The starting design is a nanobody that sits against a strand of the FeoA family protein from Massilicoli timonensis, using its framework as well as its CDR loops. All structures and binding effects described here are predicted by computation, and none has been measured in the laboratory.

Target: MRADELASGACAKIAKIDVPAKLHDHFFHQGIYAGAKICFLRCAPLHDPLLFEIEGIFFAIRRKDAHQILLKE

Starting nanobody: QVQLQESGGGLVQPGGSLRLSCAASGDISNILLAGWYRQSPGKQRELVATIVVDPGNGHVYSVKGRFTISRENAKNAWYLQMNSLKPEDTGVYYCHASLSGSRSSWGQGTQVTVSS

Structure prediction before any mutation:
């Protein structure tokens, strides 16, 4: 399951970020990393971007980018 | 890259008001969400307010009714209006931007002190 597939108000743990390994440090320093709890809050009125909370920080992530975030079941 | 700089912090008496400013520079067209966080000594950083900067619509969310986030029409500045300040509001206030490509940026922080 990927982050763009979460139901509103649902939370999961991030399994991995499906991007080249060279980008993983950038995501980690941004606060998006394997093992972090991610919750889908809502979408913007035009259904994109999606609003998430990751370990207390709010992110707006476009659906195509949220699809790169793999979740643990 | 986007660089953020806060201003407007300072010392204020209980019941007073302050307006914080966050100025963005660089590739500001990539900003999707803007917000304010605060950190008091010995506590974890907490959300204060956010605003969606998606073209056409800006949804505002504020954790406290005494605080209002707003932005200019161009995505280069946003503000936190803080009213009826209490000593509990003392802390370092950081602006934050969420960017396209699942990236983010933080300002350096501005000190707010509410004391008699």

Numbering is sequential along each chain and follows no antibody scheme. Target residues I57 to A60 form the center of the site. The binder surrounds target F58 with L33, L47, T50 and Y61, and covers target I57 with Y37 and W106. Binder Y37 and S98 hydrogen-bond to the strand's backbone. On one flank CDR2 rests on target P45, and on the other CDR3 reaches target F27, Q30 and D65.

## Design 1: S98E

Binder S98, in CDR3, lies against target F59 and hydrogen-bonds to the backbone of target A60. With glutamate here, predicted binding is greatly reduced, and no reliable pose emerges. A longer, charged side chain probably cannot fit so close to the strand.

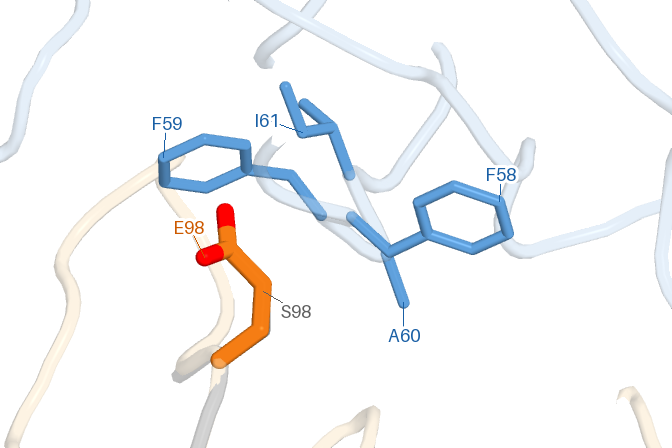
S98E laid onto the earlier pose, with the old side chain gray, the new one orange and target F58 to I61 blue. Throughout, dashed lines are the polar contacts of just the one model drawn; the text goes by what most predictions agree on, which may be fewer bonds.

## Design 2: S98I

Isoleucine replaces the same serine beside target F59 and A60. Predicted binding is again sharply reduced, with no dependable placement of the binder. Charge is therefore unlikely to be the whole problem: isoleucine is neutral, but it adds bulk and lacks the hydroxyl.

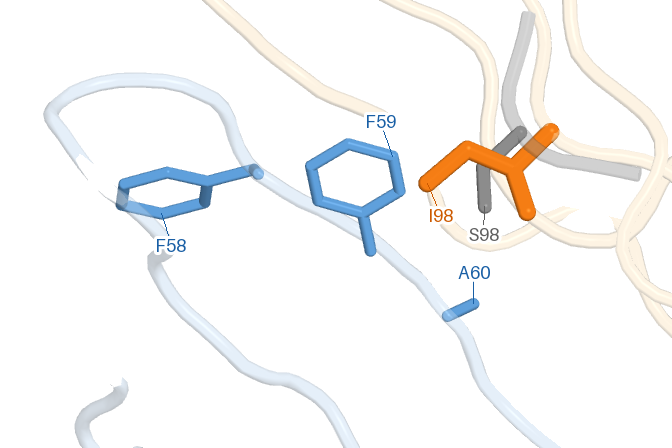
S98I laid onto the earlier pose beside target F58, F59 and A60.

## Design 3: N57F

In CDR2, N57 rests on target P45. Changing it to phenylalanine reduces predicted binding. The ring lies against target A44, P49 and L51 instead, and binder H96 and S104 pick up contacts too. These gains leave the decline unexplained.

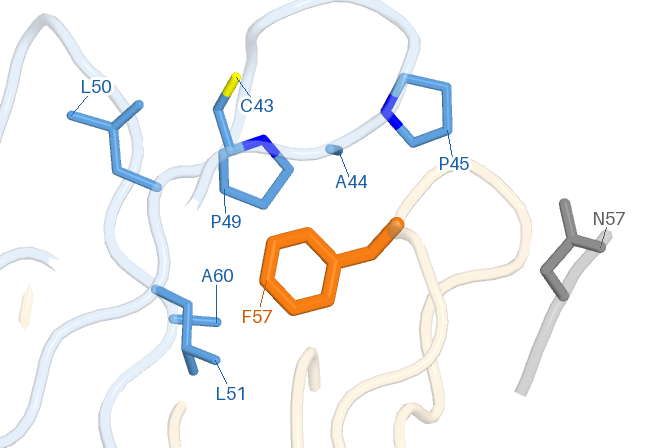
N57F near target A44, P45, P49 and L51, with the old binder laid onto the new pose.

## Design 4: N57S, L99R, S104G

Three binder residues change: N57, which touches target P45; L99, which grazes target A60; and S104, which hydrogen-bonds to target Q30. Together the substitutions greatly reduce predicted binding and leave the pose uncertain. Glycine may loosen CDR3, but no single substitution can be blamed.

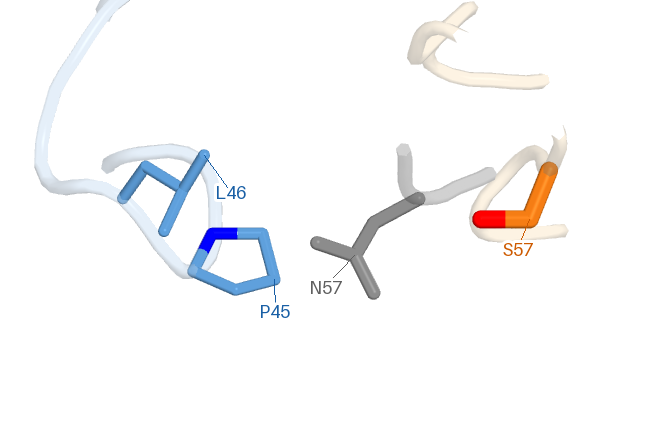
N57S laid onto the earlier pose beside target P45 and L46.

## Design 5: S104Q

Binder S104, which hydrogen-bonds to target Q30 through both backbone and side chain, becomes glutamine. Predicted binding is improved, and this design becomes the baseline.

Q104 keeps the bond from its own backbone, while its side chain reaches the backbone of target Q30 and lies against target F59. The longer, neutral amide seems suited to bridging helix and strand. Elsewhere, binder H59 bonds to target R42 and binder R103 meets target Q30, while CDR3 gives up contacts with target F27 and D65.

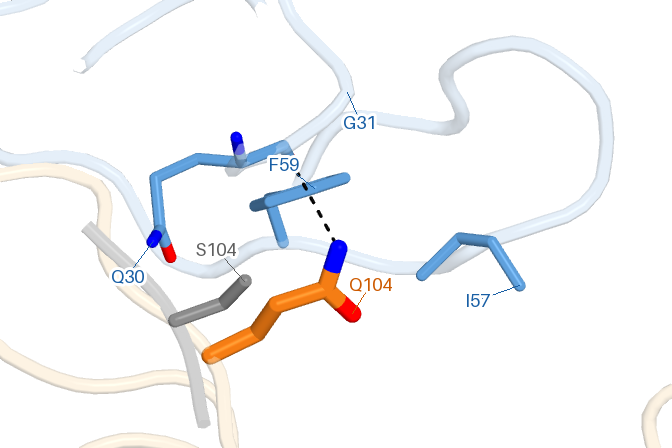
S104Q with target Q30, G31, I57 and F59.

## Design 6: S98M

On the new baseline, flexible methionine takes the place of the serine that bonds to target A60. The result is a large reduction in predicted binding. M98 touches target F58, F59 and A60, but the hydrogen bond is gone and the binder moves, pulling its L33 off target F59 and its Y37 off target I57. The extra bulk apparently fits only by displacing the surrounding interface.

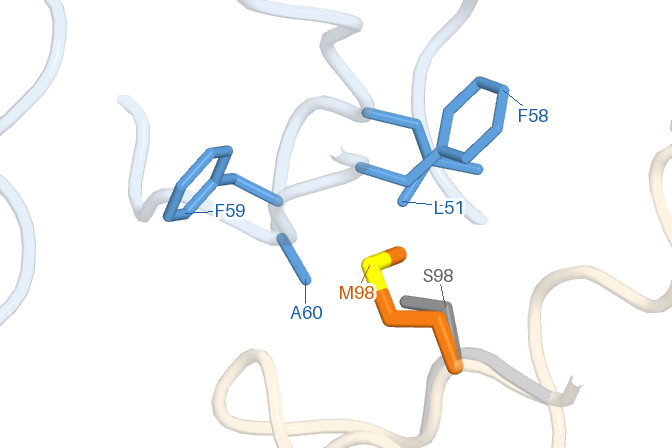
S98M near target L51 and F58 to A60, with the old binder laid onto the new pose.

## Design 7: Q104E

Binder Q104 bonds to target Q30 and leans on target F59, and glutamate has nearly the same shape. Predicted binding is strongly reduced, with no convincing pose. Glutamate cannot donate a side-chain hydrogen bond, so it likely presents a negative charge to a backbone carbonyl that the amide could satisfy.

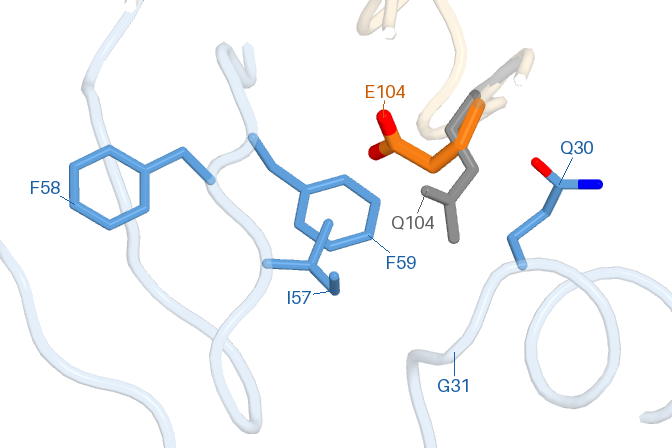
Q104E laid onto the earlier pose near target Q30, G31, I57 and F59.

## Design 8: Q104W

Tryptophan replaces the same glutamine between target Q30 and F59, and predicted binding is reduced. The indole spreads over target H26, F27, Q30, I32, F59 and I61, but this position no longer hydrogen-bonds to target Q30, and polar links to target R42 and R62 disappear. Broader packing seems a poor trade for well-placed hydrogen bonds here.

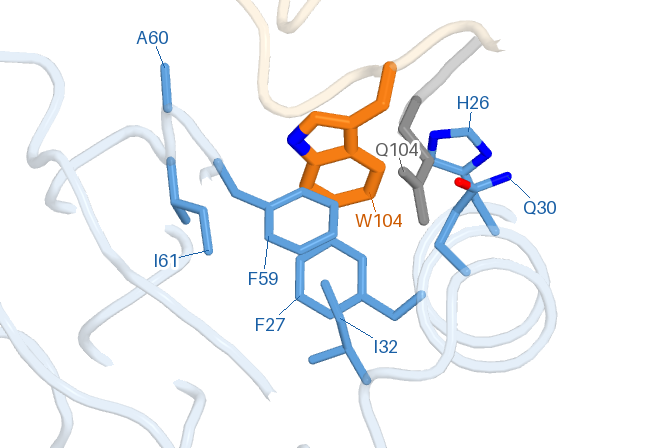
Q104W among target H26, F27, Q30, I32, F59 and I61.

## Design 9: S98E, L99S, R103Y

These substitutions all fall in CDR3, where S98 bonds to target A60, L99 brushes that same residue, and R103 lies along target H26 and Q30. Predicted binding is greatly reduced, and the binder finds no reliable position. S98E was damaging alone and could account for this, so little can be said about the other two.

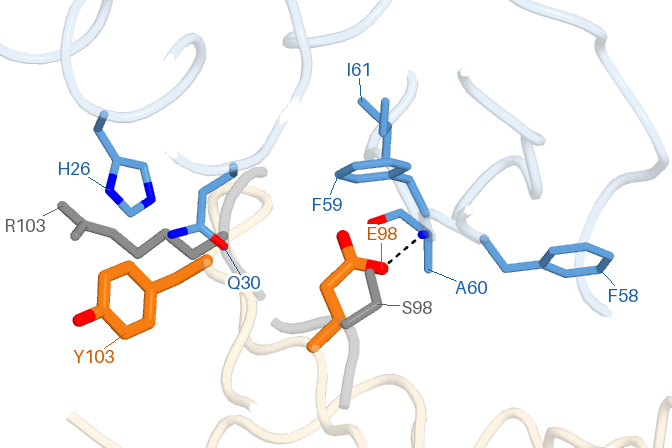
S98E and R103Y with target H26, Q30 and F58 to I61.

## Design 10: S98L

Leucine now stands in for the serine next to target F59 and A60. This reduces predicted binding by a wide margin. L98 contacts target F58 and F59 without bonding to the backbone, and the binder shifts much as it does with methionine, its L32, L33 and Y37 losing contacts along the strand. The position appears to need small size, a hydroxyl, or both.

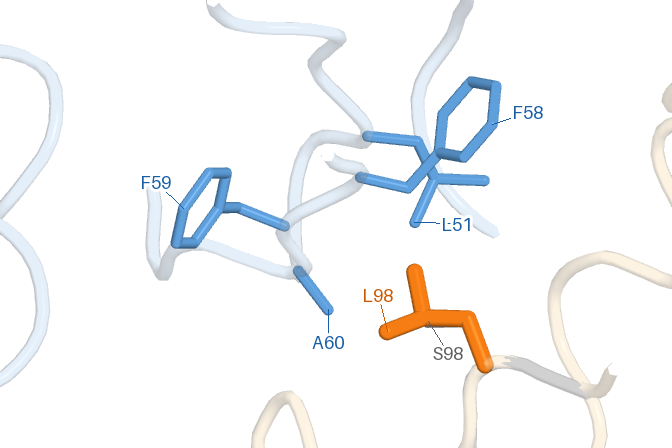
S98L near target L51 and F58 to A60, with the old binder laid onto the new pose.

## Design 11: L33F

L33 of CDR1 nestles among target L51, F58 and F59. Phenylalanine in its place leaves predicted binding greatly reduced and the pose unresolved. The site is hydrophobic, but probably too snug for a rigid aromatic ring.

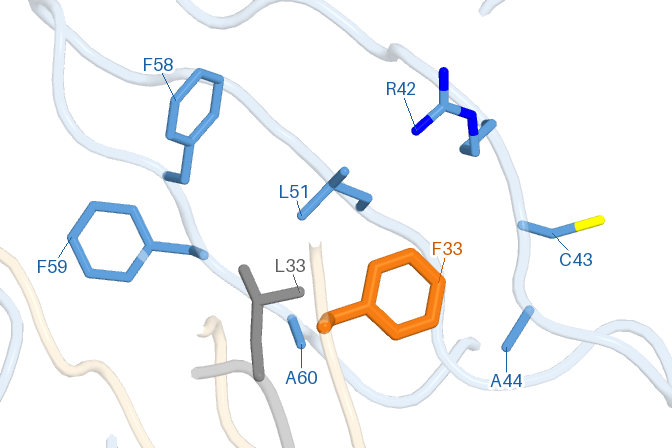
L33F with target A44, L51, F58, F59 and A60.

## Design 12: P55F, S98W, R103Y

Aromatic residues replace binder P55, which skims target L46; binder S98, on the central strand; and binder R103, beside target H26 and Q30. Predicted binding is severely reduced, and no trustworthy pose results. Given the other substitutions at position 98, tryptophan is the likeliest cause, though it is not tested alone.

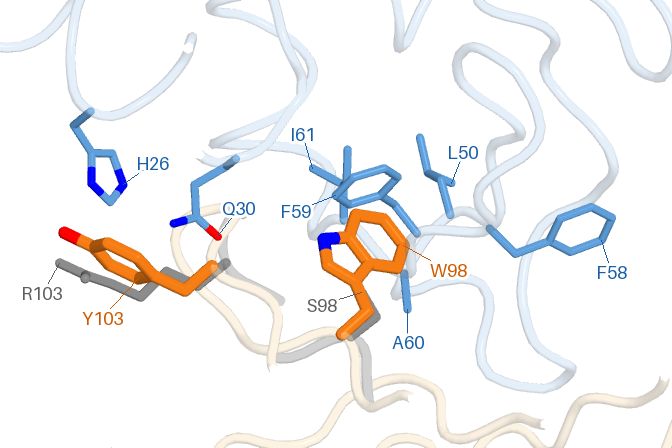
S98W and R103Y laid onto the earlier pose near target H26, Q30, F59 and A60.

## Design 13: L99F

Binder L99 makes only glancing contact with target A60. When it becomes phenylalanine, predicted binding is reduced. The ring engages the target no more than leucine did, while binder R103 leaves target Q30 and binder G101 regains its bond to target D65. The contacts offer no clear cause, though an indirect effect on CDR3 shape is possible.

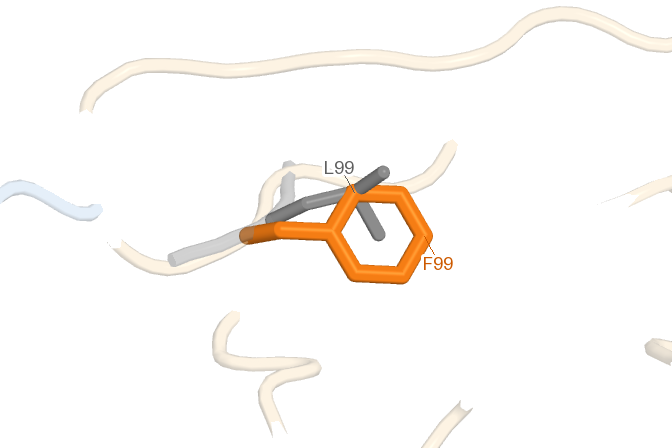
L99F, with no target residue close enough to be drawn.

## Design 14: R103K

Lysine replaces the binder arginine lying against target H26 and Q30. Predicted binding is essentially unchanged, and the baseline keeps arginine. K103 touches the same residues, suggesting that either long, positive side chain serves. The salt bridge from binder D54 to target R62 and the bond from binder H59 to target R42 drop out, so they may contribute little.

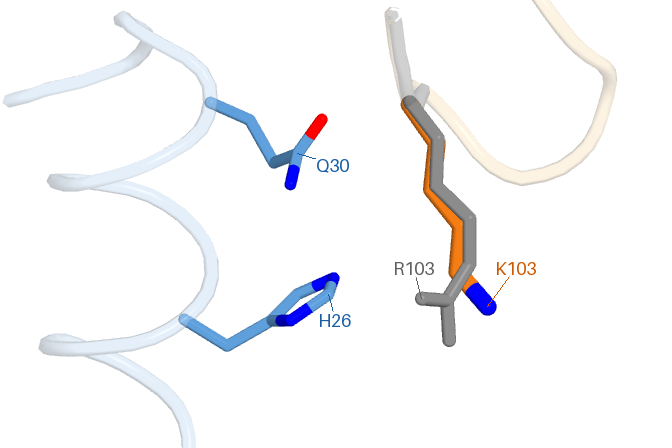
R103K beside target H26 and Q30.

## Design 15: V52I

V52 in CDR2 touches target L51, and isoleucine lengthens it by one carbon. This improves predicted binding, so I52 joins Q104 in the baseline. The new side chain reaches target A44, with no other contact changes around it. It plausibly fills a small hydrophobic gap while keeping valine's branched shape.

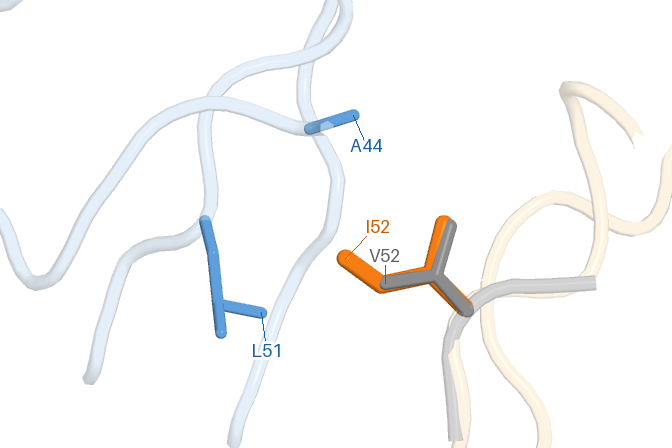
V52I with target A44 and L51.

## Design 16: D54A, P55G, S100E

In CDR2, D54 forms a salt bridge with target R62, and P55 lightly touches the target loop at A44, D48 and P49. In CDR3, S100 has no steady partner. With all three substituted, predicted binding is improved, and the set is carried forward.

Binder E100 takes over the salt bridge to target R62, while A54 only brushes target A44 and P49. Binder G55 makes a backbone-to-backbone hydrogen bond with target L46. Glycine offers flexibility and a backbone NH that proline lacks, which may let the loops meet, but the credit cannot be divided among the substitutions.

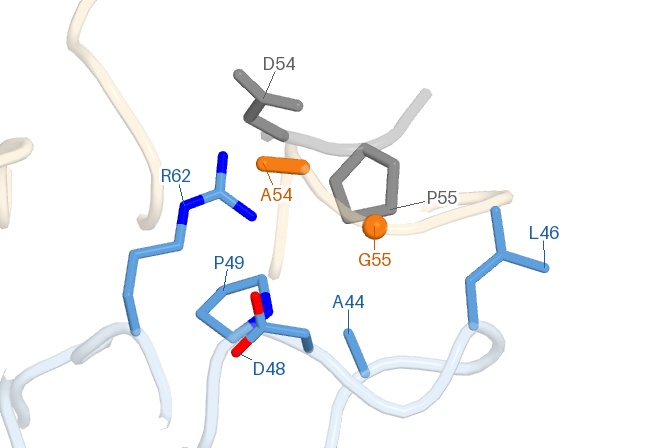
P55G and D54A with target A44, L46, D48, P49 and R62.

## Design 17: I52R

In this baseline, binder I52 sits against target A44 and L51. Predicted binding is reduced when arginine replaces it. R52 contacts target P45 instead, and the bond between binder G55 and target L46 is lost. The long, charged side chain probably cannot settle into the small nonpolar patch and disturbs the neighboring loop.

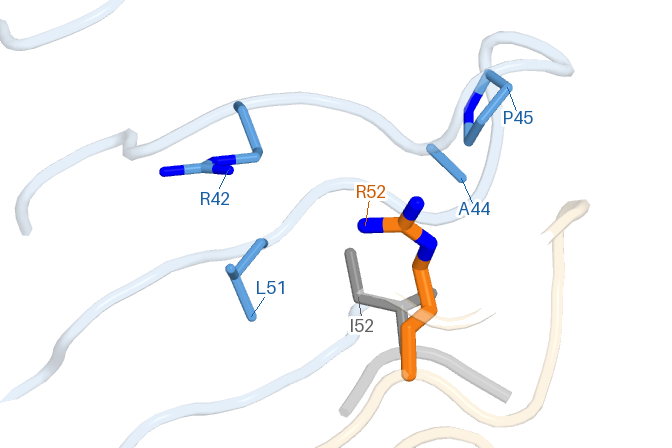
I52R with target R42, A44, P45 and L51.

## Design 18: L33I

Binder L33, in contact with target L51, F58 and F59, is exchanged for its isomer. Predicted binding is greatly reduced. I33 keeps target L51 and F59 but trades target F58 for A60, and CDR2 loses its hold on target A44 and L46. Taken with L33F, this suggests that leucine's particular shape matters beyond its hydrophobicity.

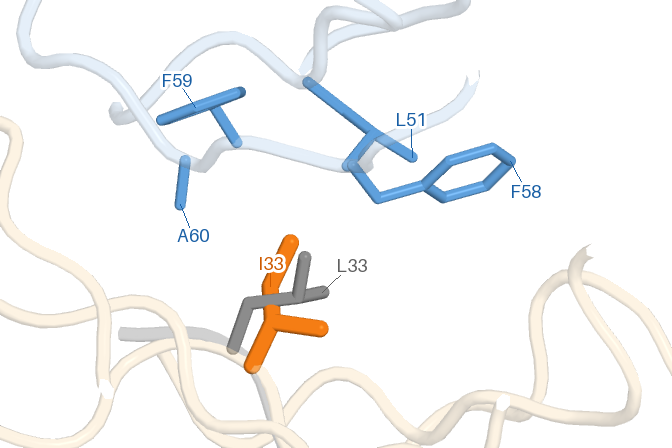
L33I with target L51, F58, F59 and A60.

## Design 19: G55K, G56H, E100F

Binder G55 bonds to the backbone of target L46, binder G56 grazes target P45 and L46, and binder E100 pairs with target R62. Replacing all three sharply reduces predicted binding and yields no credible pose. Phenylalanine cannot form the salt bridge, and losing both glycines may restrict the CDR2 turn, but these effects are not separated.

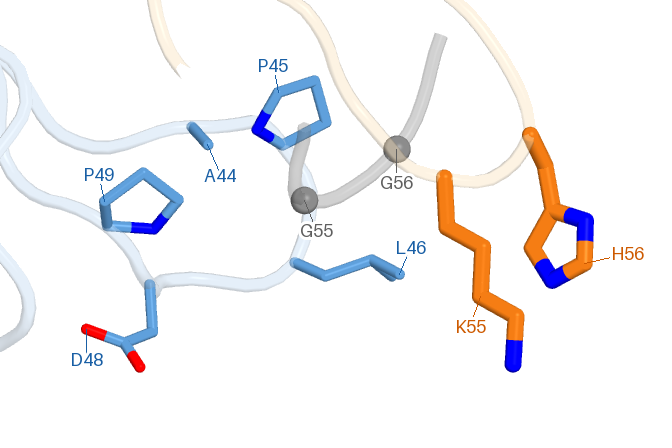
G55K and G56H laid onto the earlier pose near target A44, P45, L46, D48 and P49.

## The final design and what the target favors

Design 16 is the best overall, carrying V52I, D54A, P55G, S100E and S104Q. Its predicted binding is greatly improved over the start, and its interface is modelled with confidence.

Final nanobody: QVQLQESGGGLVQPGGSLRLSCAASGDISNILLAGWYRQSPGKQRELVATIIVAGGNGHVYSVKGRFTISRENAKNAWYLQMNSLKPEDTGVYYCHASLEGSRQSWGQGTQVTVSS

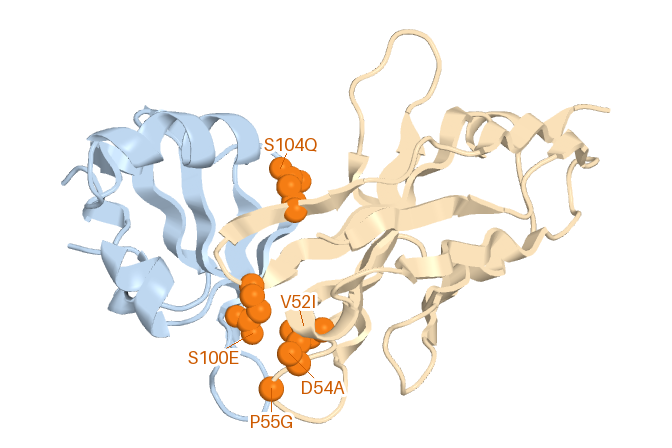
The final complex, with the target pale blue, the binder pale orange and the side chains that differ from the start as orange spheres.

The predictions favor a close hydrophobic fit around target I57, F58 and F59, secured by hydrogen bonds to the strand's backbone from binder Y37 and S98. Serine at binder position 98 and leucine at 33 are preferred to every alternative tried. Binder L32, Y37, L47, T50, Y61 and W106 complete this core, although none is varied.

Around the core, the predictions favor a neutral amide at binder position 104 for target Q30, and isoleucine at 52 for target A44 and L51. Arginine and lysine serve about equally at 103. Binder A54, G55 and E100 are favored as a set, providing a backbone bond to target L46 and a negative partner for target R62.

The changes to avoid in the binder are larger residues at 98, a ring or altered branching at 33, glutamate or tryptophan at 104, arginine at 52, and phenylalanine at 57 or 99. Several of these touch more of the target while reducing predicted binding, so this surface appears to reward matched shape and well-placed hydrogen bonds over added bulk.